# Fitting a minibinder along a SlyX helix

A lone histidine sits partway along the helical binding site of the SlyX family protein from Buchnera aphidicola, with aromatic rings to one side and a long run of aliphatic side chains to the other. Facing it is an 80-residue minibinder with two helices.

Target sequence: MKINTSKNMQNKNKKICSQNIYFDELKNNVLLHKIEIKNMQENIQNLSKKINYLKLYINQMLRIQKPPHY

Starting binder: SIYNVPDEELSPEERIRVRILERLERENERLQRRIKKPEAVRPEATAVIEKLKAAANNPKALKIITKAAKTVLKKIDAVL

Backbone model:
């Protein structure tokens, strides 16, 4: 009787340990995804700035290149 | 006698742990989905930059590419 009761407690402890390991892995993955999102957002903001710069620069060059009409 | 506690019968504390785990799983999935849209926008933004550089002296092509650039900028705003 005691052996069966101890075996059931050992099985419950192993299940809890597995859940804790999975829980820790999942928390680490969430943190890594948050870091990846932040890095991606900074990269995309830099691309947006470059697009806006090129738009303004080229529009100014087009105005200078066209002669005025009378 | 032998006591077998079914795994499906949870104490109140175990139920709280399961709910926290489920919330963390949903957050992980949500974050993974948040990465996909910015990843898809990046090559469109890069392509627009290259087209703008290539068409600097072609006013007709530049008008079309400038419209495409506005569309990409809207996509960027949507994923930030």
């Amino acid at each position: 009787m005691k052996i069966n009761t101890s075996k059931n407690m050992q099985n419950k402890n192993k299940k809890i340990c597995s859940q804790n390991i999975y829980f820790d892995e999942l928390k680490n993955n969430v943190l890594l995804h948050k870091i990846e999102i932040k890095n991606m957002q900074e990269n995309i903001q830099n691309l947006s700035k470059k697009i806006n710069y090129l738009k303004l620069y080229i529009n100014q060059m087009l105005r200078i290149q066209k002669p005025p009409h009378y | 006698s032998i006591y077998n506690v079914p795994d499906e019968e949870l104490s109140p504390e175990e139920r709280i742990r399961v709910r926290i785990l489920e919330r963390l799983e949903r957050e992980n999935e949500r974050l993974q989905r948040r990465i996909k849209k910015p990843e898809a926008v990046r090559p469109e933004a890069t392509a627009v930059i290259e087209k703008l550089k290539a068409a600097a002296n072609n006013p007709k092509a530049l008008k079309i590419i400038t419209k495409a650039a506005k569309t990409v900028l809207k996509k960027i705003d949507a994923v930030l």

All structures and outcomes here come from computation, and none reflects a measured affinity. Each step edits the binder and is compared with the best design so far, which at first is the starting design.

## Step 1

Binder Ile35 rests against the target's His33, Glu36 and Ile37. What follows from changing isoleucine 35 to leucine?

Prediction: Binding is about the same, and the edit is not kept. Leucine holds on to Glu36 and Ile37 but leaves His33, suggesting that this position tolerates either shape.

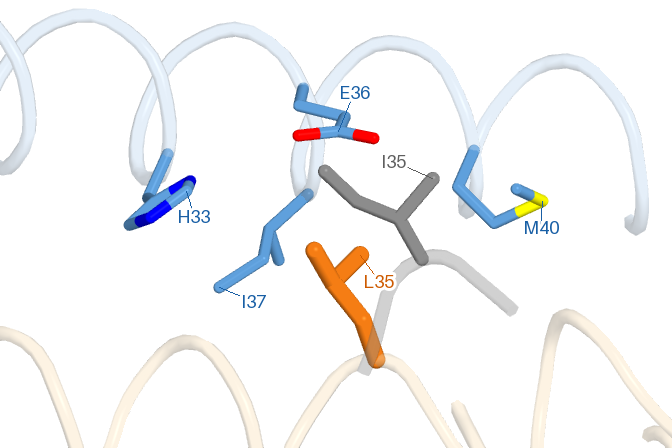
Isoleucine 35 to leucine beside target His33, Glu36 and Ile37, with the old side chain gray, the new one orange and target residues blue. Dashes in these pictures mark polar contacts in a single prediction; the description keeps to bonds found in a majority of the models.

## Step 2

On the second helix, binder Leu73 meets target Ser48, Ile51 and Asn52. How does leucine 73 to phenylalanine fare?

Prediction: Computed binding goes down sharply, and no reliable complex emerges. A rigid ring is probably a poor fit for the space that leucine fills.

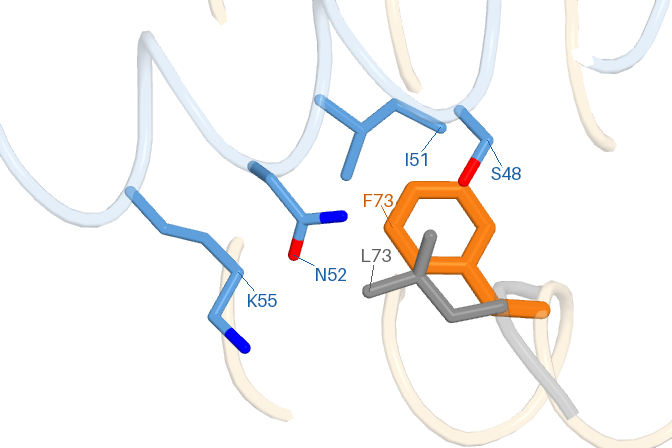
Leucine 73 to phenylalanine, laid onto the earlier pose, near target Ser48, Ile51 and Asn52.

## Step 3

Binder Leu24 touches target Phe23, Leu26 and Lys27, while binder Val48 touches target Ile51. What if we change leucine 24 to isoleucine and valine 48 to phenylalanine?

Prediction: The pair brings a large predicted loss and leaves the binder's placement uncertain. Crowding by the ring is plausible, but neither edit is tested alone.

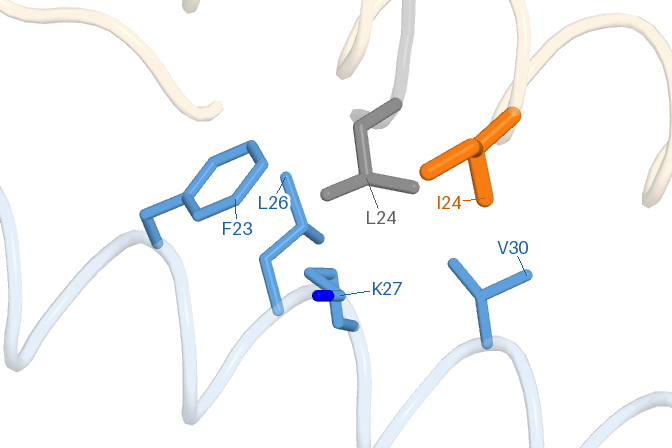
Leucine 24 to isoleucine near target Phe23, Leu26 and Lys27.

## Step 4

Binder Ile2 and Tyr3 lie in a loop without lasting target contacts, and binder Leu21 lies against target Tyr22 and Phe23. What comes of isoleucine 2 to leucine, tyrosine 3 to lysine and leucine 21 to valine?

Prediction: Together they are predicted to strengthen binding, giving a new best design so far. Leu2 settles against target Gln19 and forms a backbone hydrogen bond with it. Val21 keeps both aromatic partners, Lys3 stays free, and binder Ile35 slips off target His33. Anchoring the loop may help, though the credit belongs to the set.

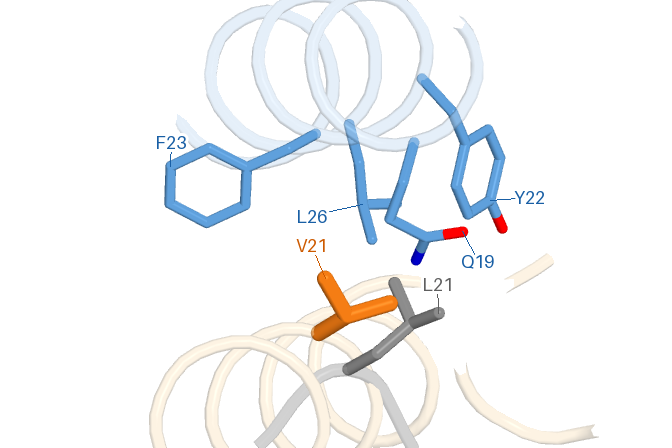
Leucine 21 to valine beside target Tyr22 and Phe23.

## Step 5

Binder Ile76 sits against target Ile44 and Ser48. Does isoleucine 76 to leucine make a difference?

Prediction: Computed binding holds level, so isoleucine stays. Leucine adds target Leu47, and binder Ile35 regains target His33. However, binder Arg42, Val48 and Ile49 lose target Met40, Ile51 and Leu47, respectively, so the changes may cancel.

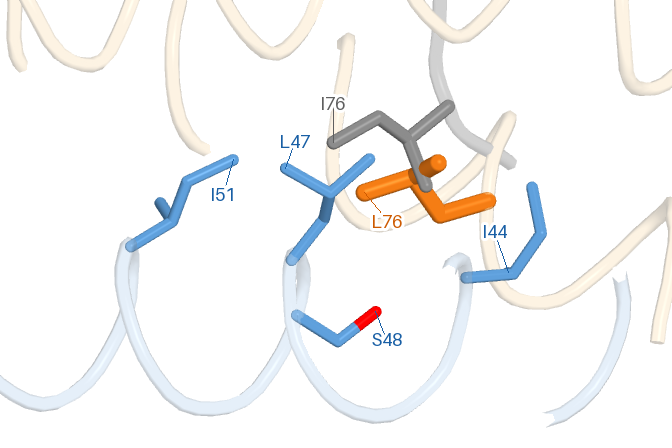
Isoleucine 76 to leucine among target Ile44, Leu47 and Ser48.

## Step 6

Binder Leu2 holds target Gln19, binder Gln32 hydrogen-bonds to target His33, and binder Lys70 grazes target Lys55. How do leucine 2 to isoleucine, glutamine 32 to leucine and lysine 70 to tyrosine fare together?

Prediction: This variant ranks far lower, with no dependable binding arrangement. Leucine cannot offer His33 a polar side chain, and the loop may lose its hold, but these effects cannot be separated.

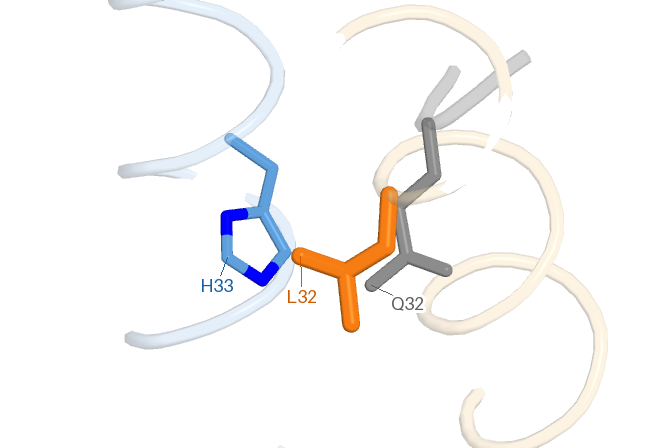
Glutamine 32 to leucine next to target His33.

## Step 7

Binder Leu31 nestles among target Val30, His33, Lys34 and Ile37. Binder Gln32 bonds to that histidine, and binder Val79 brushes target Ile44. What about leucine 31 to aspartate, glutamine 32 to arginine and valine 79 to methionine?

Prediction: The edits are predicted to weaken binding greatly, and the complex is unresolved. Pressing a carboxylate against valine and isoleucine costs it its surrounding water, which makes Asp31 one suspect.

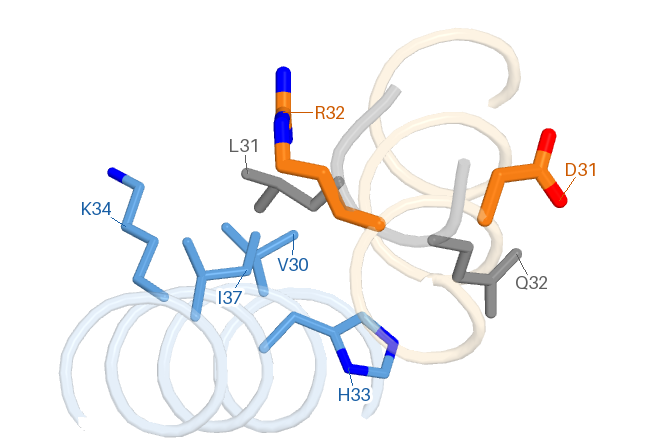
Leucine 31 to aspartate and glutamine 32 to arginine, laid onto the earlier pose, near target Val30, His33, Lys34 and Ile37.

## Step 8

Binder Glu25 hydrogen-bonds to target Tyr22 and lies against both that ring and target Leu26. What does glutamate 25 to leucine do?

Prediction: Computed binding goes down, and the docking becomes uncertain. Leucine could suit the nonpolar neighbours, but its side chain cannot accept a hydrogen bond, which likely matters here.

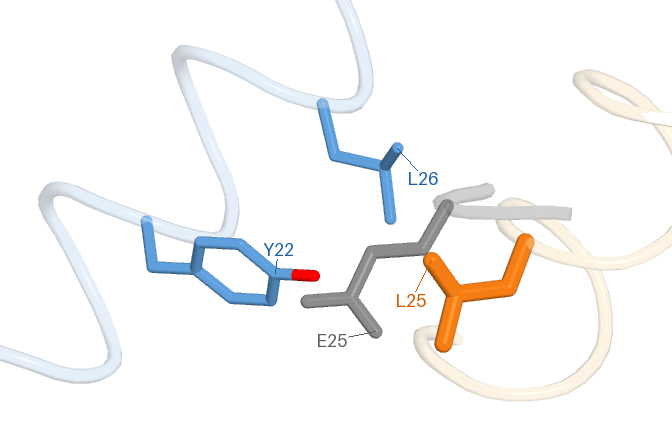
Glutamate 25 to leucine beside target Tyr22 and Leu26.

## Step 9

Binder Glu25 still pairs with target Tyr22, and binder Leu73 with target Ser48, Ile51 and Asn52. Suppose we change glutamate 25 to methionine and leucine 73 to serine?

Prediction: A large predicted loss follows, without a trustworthy structure. Methionine lacks the carboxylate, and serine offers little surface to Ile51. Either could be responsible.

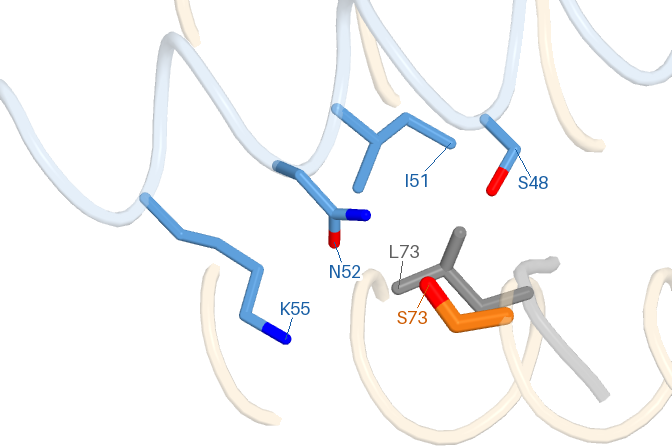
Leucine 73 to serine near target Ser48, Ile51 and Asn52.

## Step 10

Binder Glu25 contacts target Tyr22 and Leu26, whereas binder Ala69 only skims target Ile51 and Lys55. What happens with glutamate 25 to glutamine and alanine 69 to leucine?

Prediction: These are predicted to diminish binding severely, and no clear pose is found. Glutamine can still hydrogen-bond, so the missing charge may matter, or Leu69 may crowd the target.

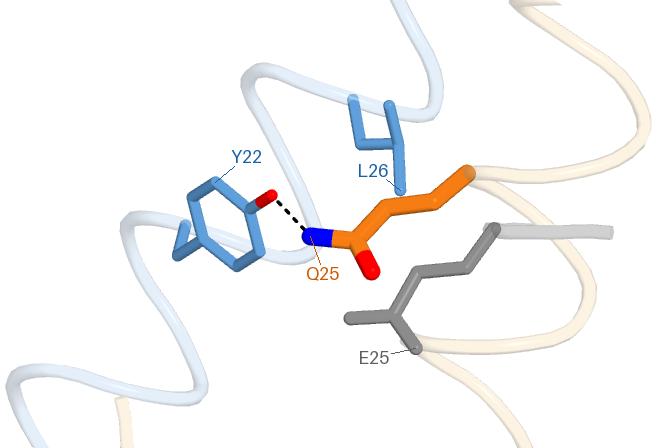
Glutamate 25 to glutamine beside target Tyr22 and Leu26.

## Step 11

Binder Glu25 reaches target Tyr22, and binder Ile49 fits among target Leu47, Lys50, Ile51 and Leu54. Where do glutamate 25 to aspartate and isoleucine 49 to valine leave us?

Prediction: The design ranks much lower and cannot be placed with confidence. Each edit keeps the chemistry while removing a carbon, so reach may matter at one or both positions.

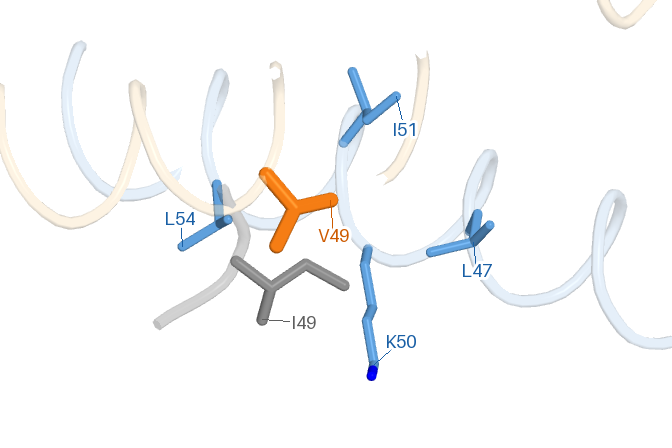
Isoleucine 49 to valine among target Leu47, Lys50, Ile51 and Leu54.

## Step 12

Binder Leu31 covers the patch around target Val30 and Ile37, while binder Arg42 and Val48 touch target Met40 and Ile51, respectively. What results from leucine 31 to methionine, arginine 42 to asparagine and valine 48 to leucine?

Prediction: Computed binding falls steeply, leaving no reliable contacts to read. Positions 31 and 48 stay hydrophobic, so their altered shapes, or the shorter side chain at 42, may be the trouble.

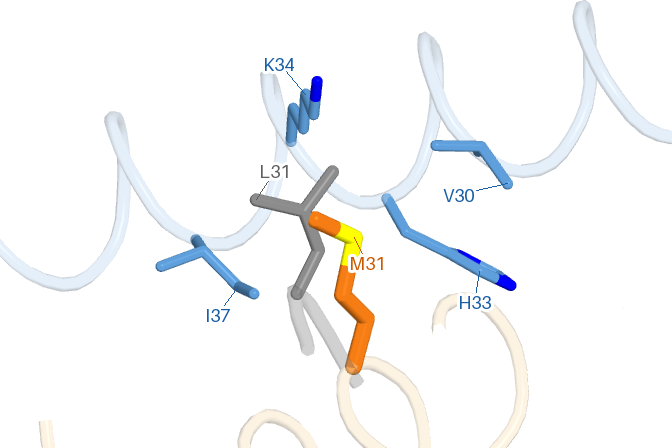
Leucine 31 to methionine near target Val30, His33, Lys34 and Ile37.

## Step 13

Binder Glu39 touches target Met40, close to the like charge of target Glu36. Binder Leu62 meets target Ile58, and binder Leu73 meets target Ser48, Ile51 and Asn52. How about glutamate 39 to lysine, leucine 62 to tryptophan and leucine 73 to isoleucine?

Prediction: The predicted loss is large, and the geometry is in doubt. Any benefit from reversing the charge may be outweighed by tryptophan's bulk or isoleucine's different branching.

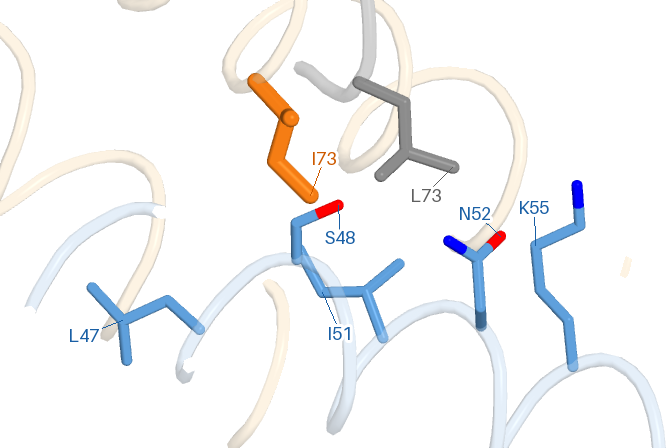
Leucine 73 to isoleucine, laid onto the earlier pose, near target Ser48, Ile51 and Asn52.

## Step 14

Binder Leu31 lies by target Val30 and Ile37, and binder Leu73 by target Ile51. What is the effect of leucine 31 to asparagine with leucine 73 to tyrosine?

Prediction: The pair is predicted to weaken binding drastically, with no settled complex. Asparagine brings a polar group to a largely nonpolar patch, and tyrosine may fit badly, as phenylalanine seems to.

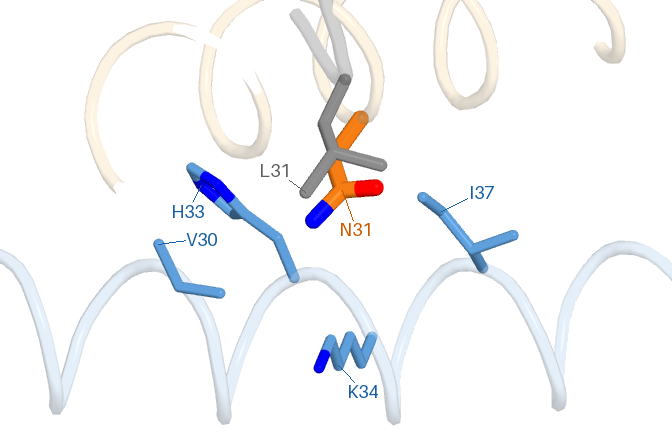
Leucine 31 to asparagine near target Val30, His33, Lys34 and Ile37.

## Step 15

Binder Leu24 rests on target Phe23 and Leu26, while binder Ala56 has no consistent partner. What do leucine 24 to valine and alanine 56 to isoleucine bring?

Prediction: They bring a predicted gain, and both enter the best design so far. Val24 keeps the same partners, and Ile56 reaches target Tyr57, Ile58 and Met61. Binder Leu52 also picks up target Ile51 and Ile58. Covering more hydrophobic surface is a likely explanation, although Ile56 is not tested alone.

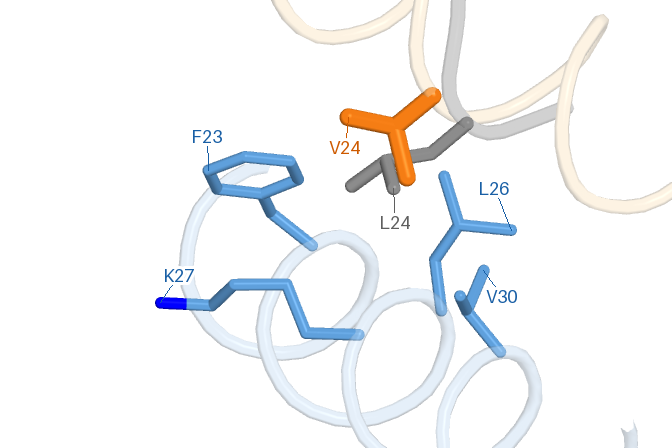
Leucine 24 to valine beside target Phe23 and Leu26.

## Step 16

Binder Gln32 leans on target His33 and hydrogen-bonds to it. What does glutamine 32 to glutamate change?

Prediction: The ranking hardly moves, and glutamine is retained. Glutamate still touches His33 but loses the hydrogen bond, suggesting that this bond is dispensable and does not alone explain the losses in steps 6 and 7.

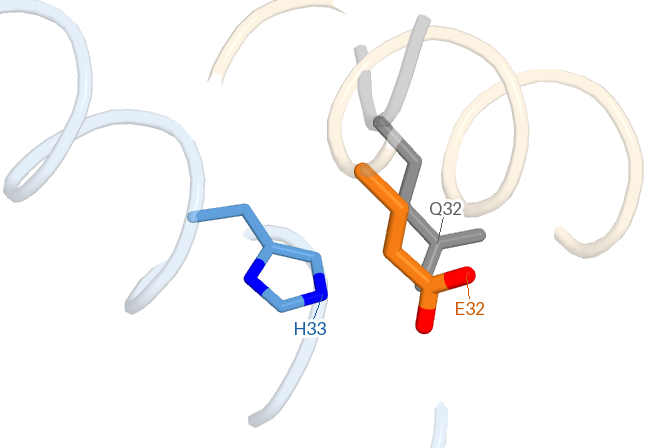
Glutamine 32 to glutamate next to target His33.

## Step 17

Binder Arg17 lightly contacts target Ile16, Gln19 and Asn20. Binder Val48 touches target Ile51, and binder Ala61 has no regular partner. How do arginine 17 to glutamine, valine 48 to alanine and alanine 61 to leucine perform?

Prediction: Computed binding drops a long way, and no convincing pose remains. Alanine may leave a gap beside Ile51, but the other edits could matter as much.

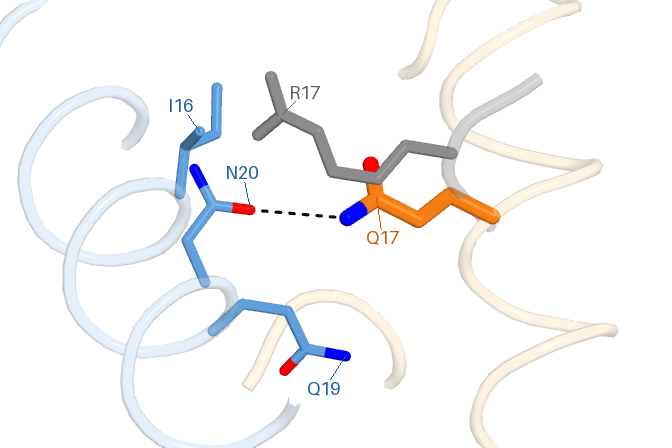
Arginine 17 to glutamine near target Ile16, Gln19 and Asn20.

## Step 18

Within the first helix, binder Pro38 touches target Met40 and Ile44. What comes of proline 38 to methionine?

Prediction: This edit is predicted to boost binding and joins the best design so far. Methionine keeps both partners and adds target Ile37 and Gln41, while binder Arg42 shifts from target Met40 to Ile44. The longer, flexible side chain probably fills the space better, and restoring a backbone NH may steady the helix.

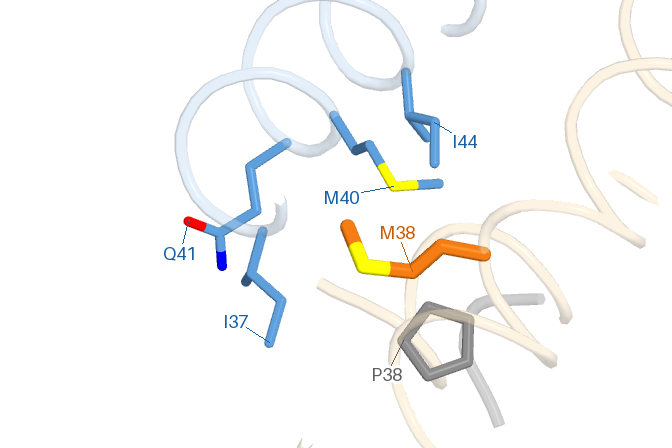
Proline 38 to methionine among target Ile37, Met40, Gln41 and Ile44.

## Step 19

Binder Ser1 and Glu44 make no lasting target contacts, and binder Ile35 touches target His33, Glu36 and Ile37. What follows from serine 1 to leucine, isoleucine 35 to leucine and glutamate 44 to alanine?

Prediction: Computed binding is essentially unchanged, and the edits are set aside. Leu1 meets target Ser18, Gln19 and Tyr22, Leu35 keeps the old partners, and Ala44 stays clear. Binder Leu2, Val5 and Val21 gain target Ile16, Lys15 and Gln19, respectively, while binder Glu39 loses target Met40. The contacts do not explain why this extra packing brings no gain.

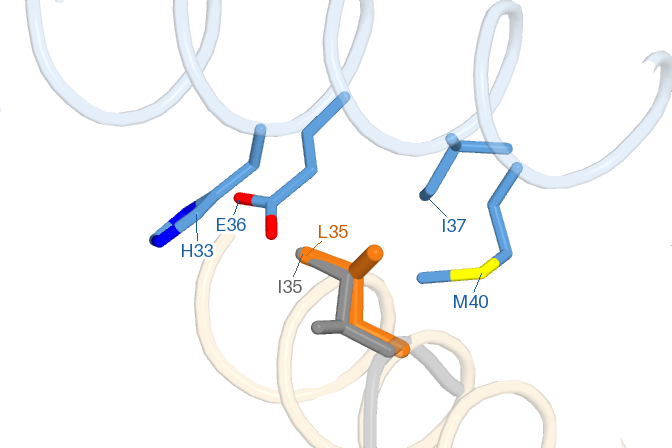
Isoleucine 35 to leucine beside target His33, Glu36 and Ile37.

## What the target wants from a binder

The best design overall comes from step 18 and carries the edits of steps 4, 15 and 18. It ranks far higher than the start, with a confidently predicted interface.

Final binder: SLKNVPDEELSPEERIRVRIVERVERENERLQRRIKKMEAVRPEATAVIEKLKAAINNPKALKIITKAAKTVLKKIDAVL

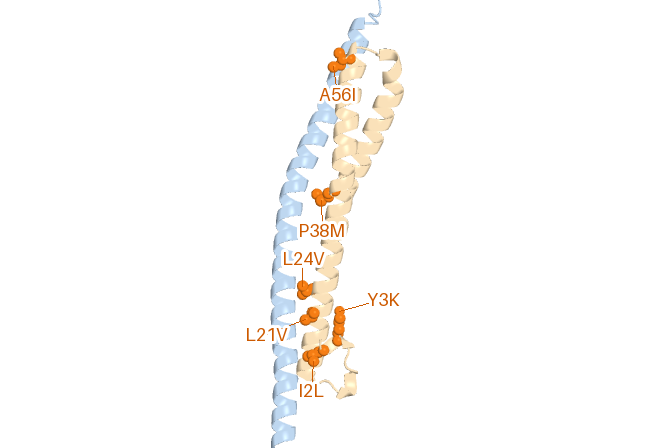
The final complex, with the target pale blue, the binder pale orange and side chains that differ from the start as orange spheres.

The predictions favor a long strip of closely fitted nonpolar side chains. Binder Val21 and Val24 meet the target's aromatic patch at Tyr22 and Phe23, Leu31 covers target Val30 and Ile37, and Met38 spans target Ile37 to Ile44. Binder Val48, Ile49, Leu52 and Ile56 continue the strip along target Leu47 to Met61, while Leu73 meets target Ile51 from the second helix. Binder positions 35 and 76 accept isoleucine or leucine.

Among polar residues, the predictions favor glutamate at binder position 25 for target Tyr22, with glutamine or glutamate at 32. The final model also has a salt bridge from binder Glu14 to target Lys12, and hydrogen bonds from binder Arg17 to target Asn20 and binder Asn28 to target His33, though none is tested in isolation.

The clearest things to avoid are phenylalanine at binder position 73, leucine at 25 and, where methionine can serve, proline at 38. Every other replacement of Glu25, Leu31, Val48, Ile49 or Leu73 also ranks lower, but always alongside further edits. The predictions favor preserving those residues and extending hydrophobic contact where the helix has room.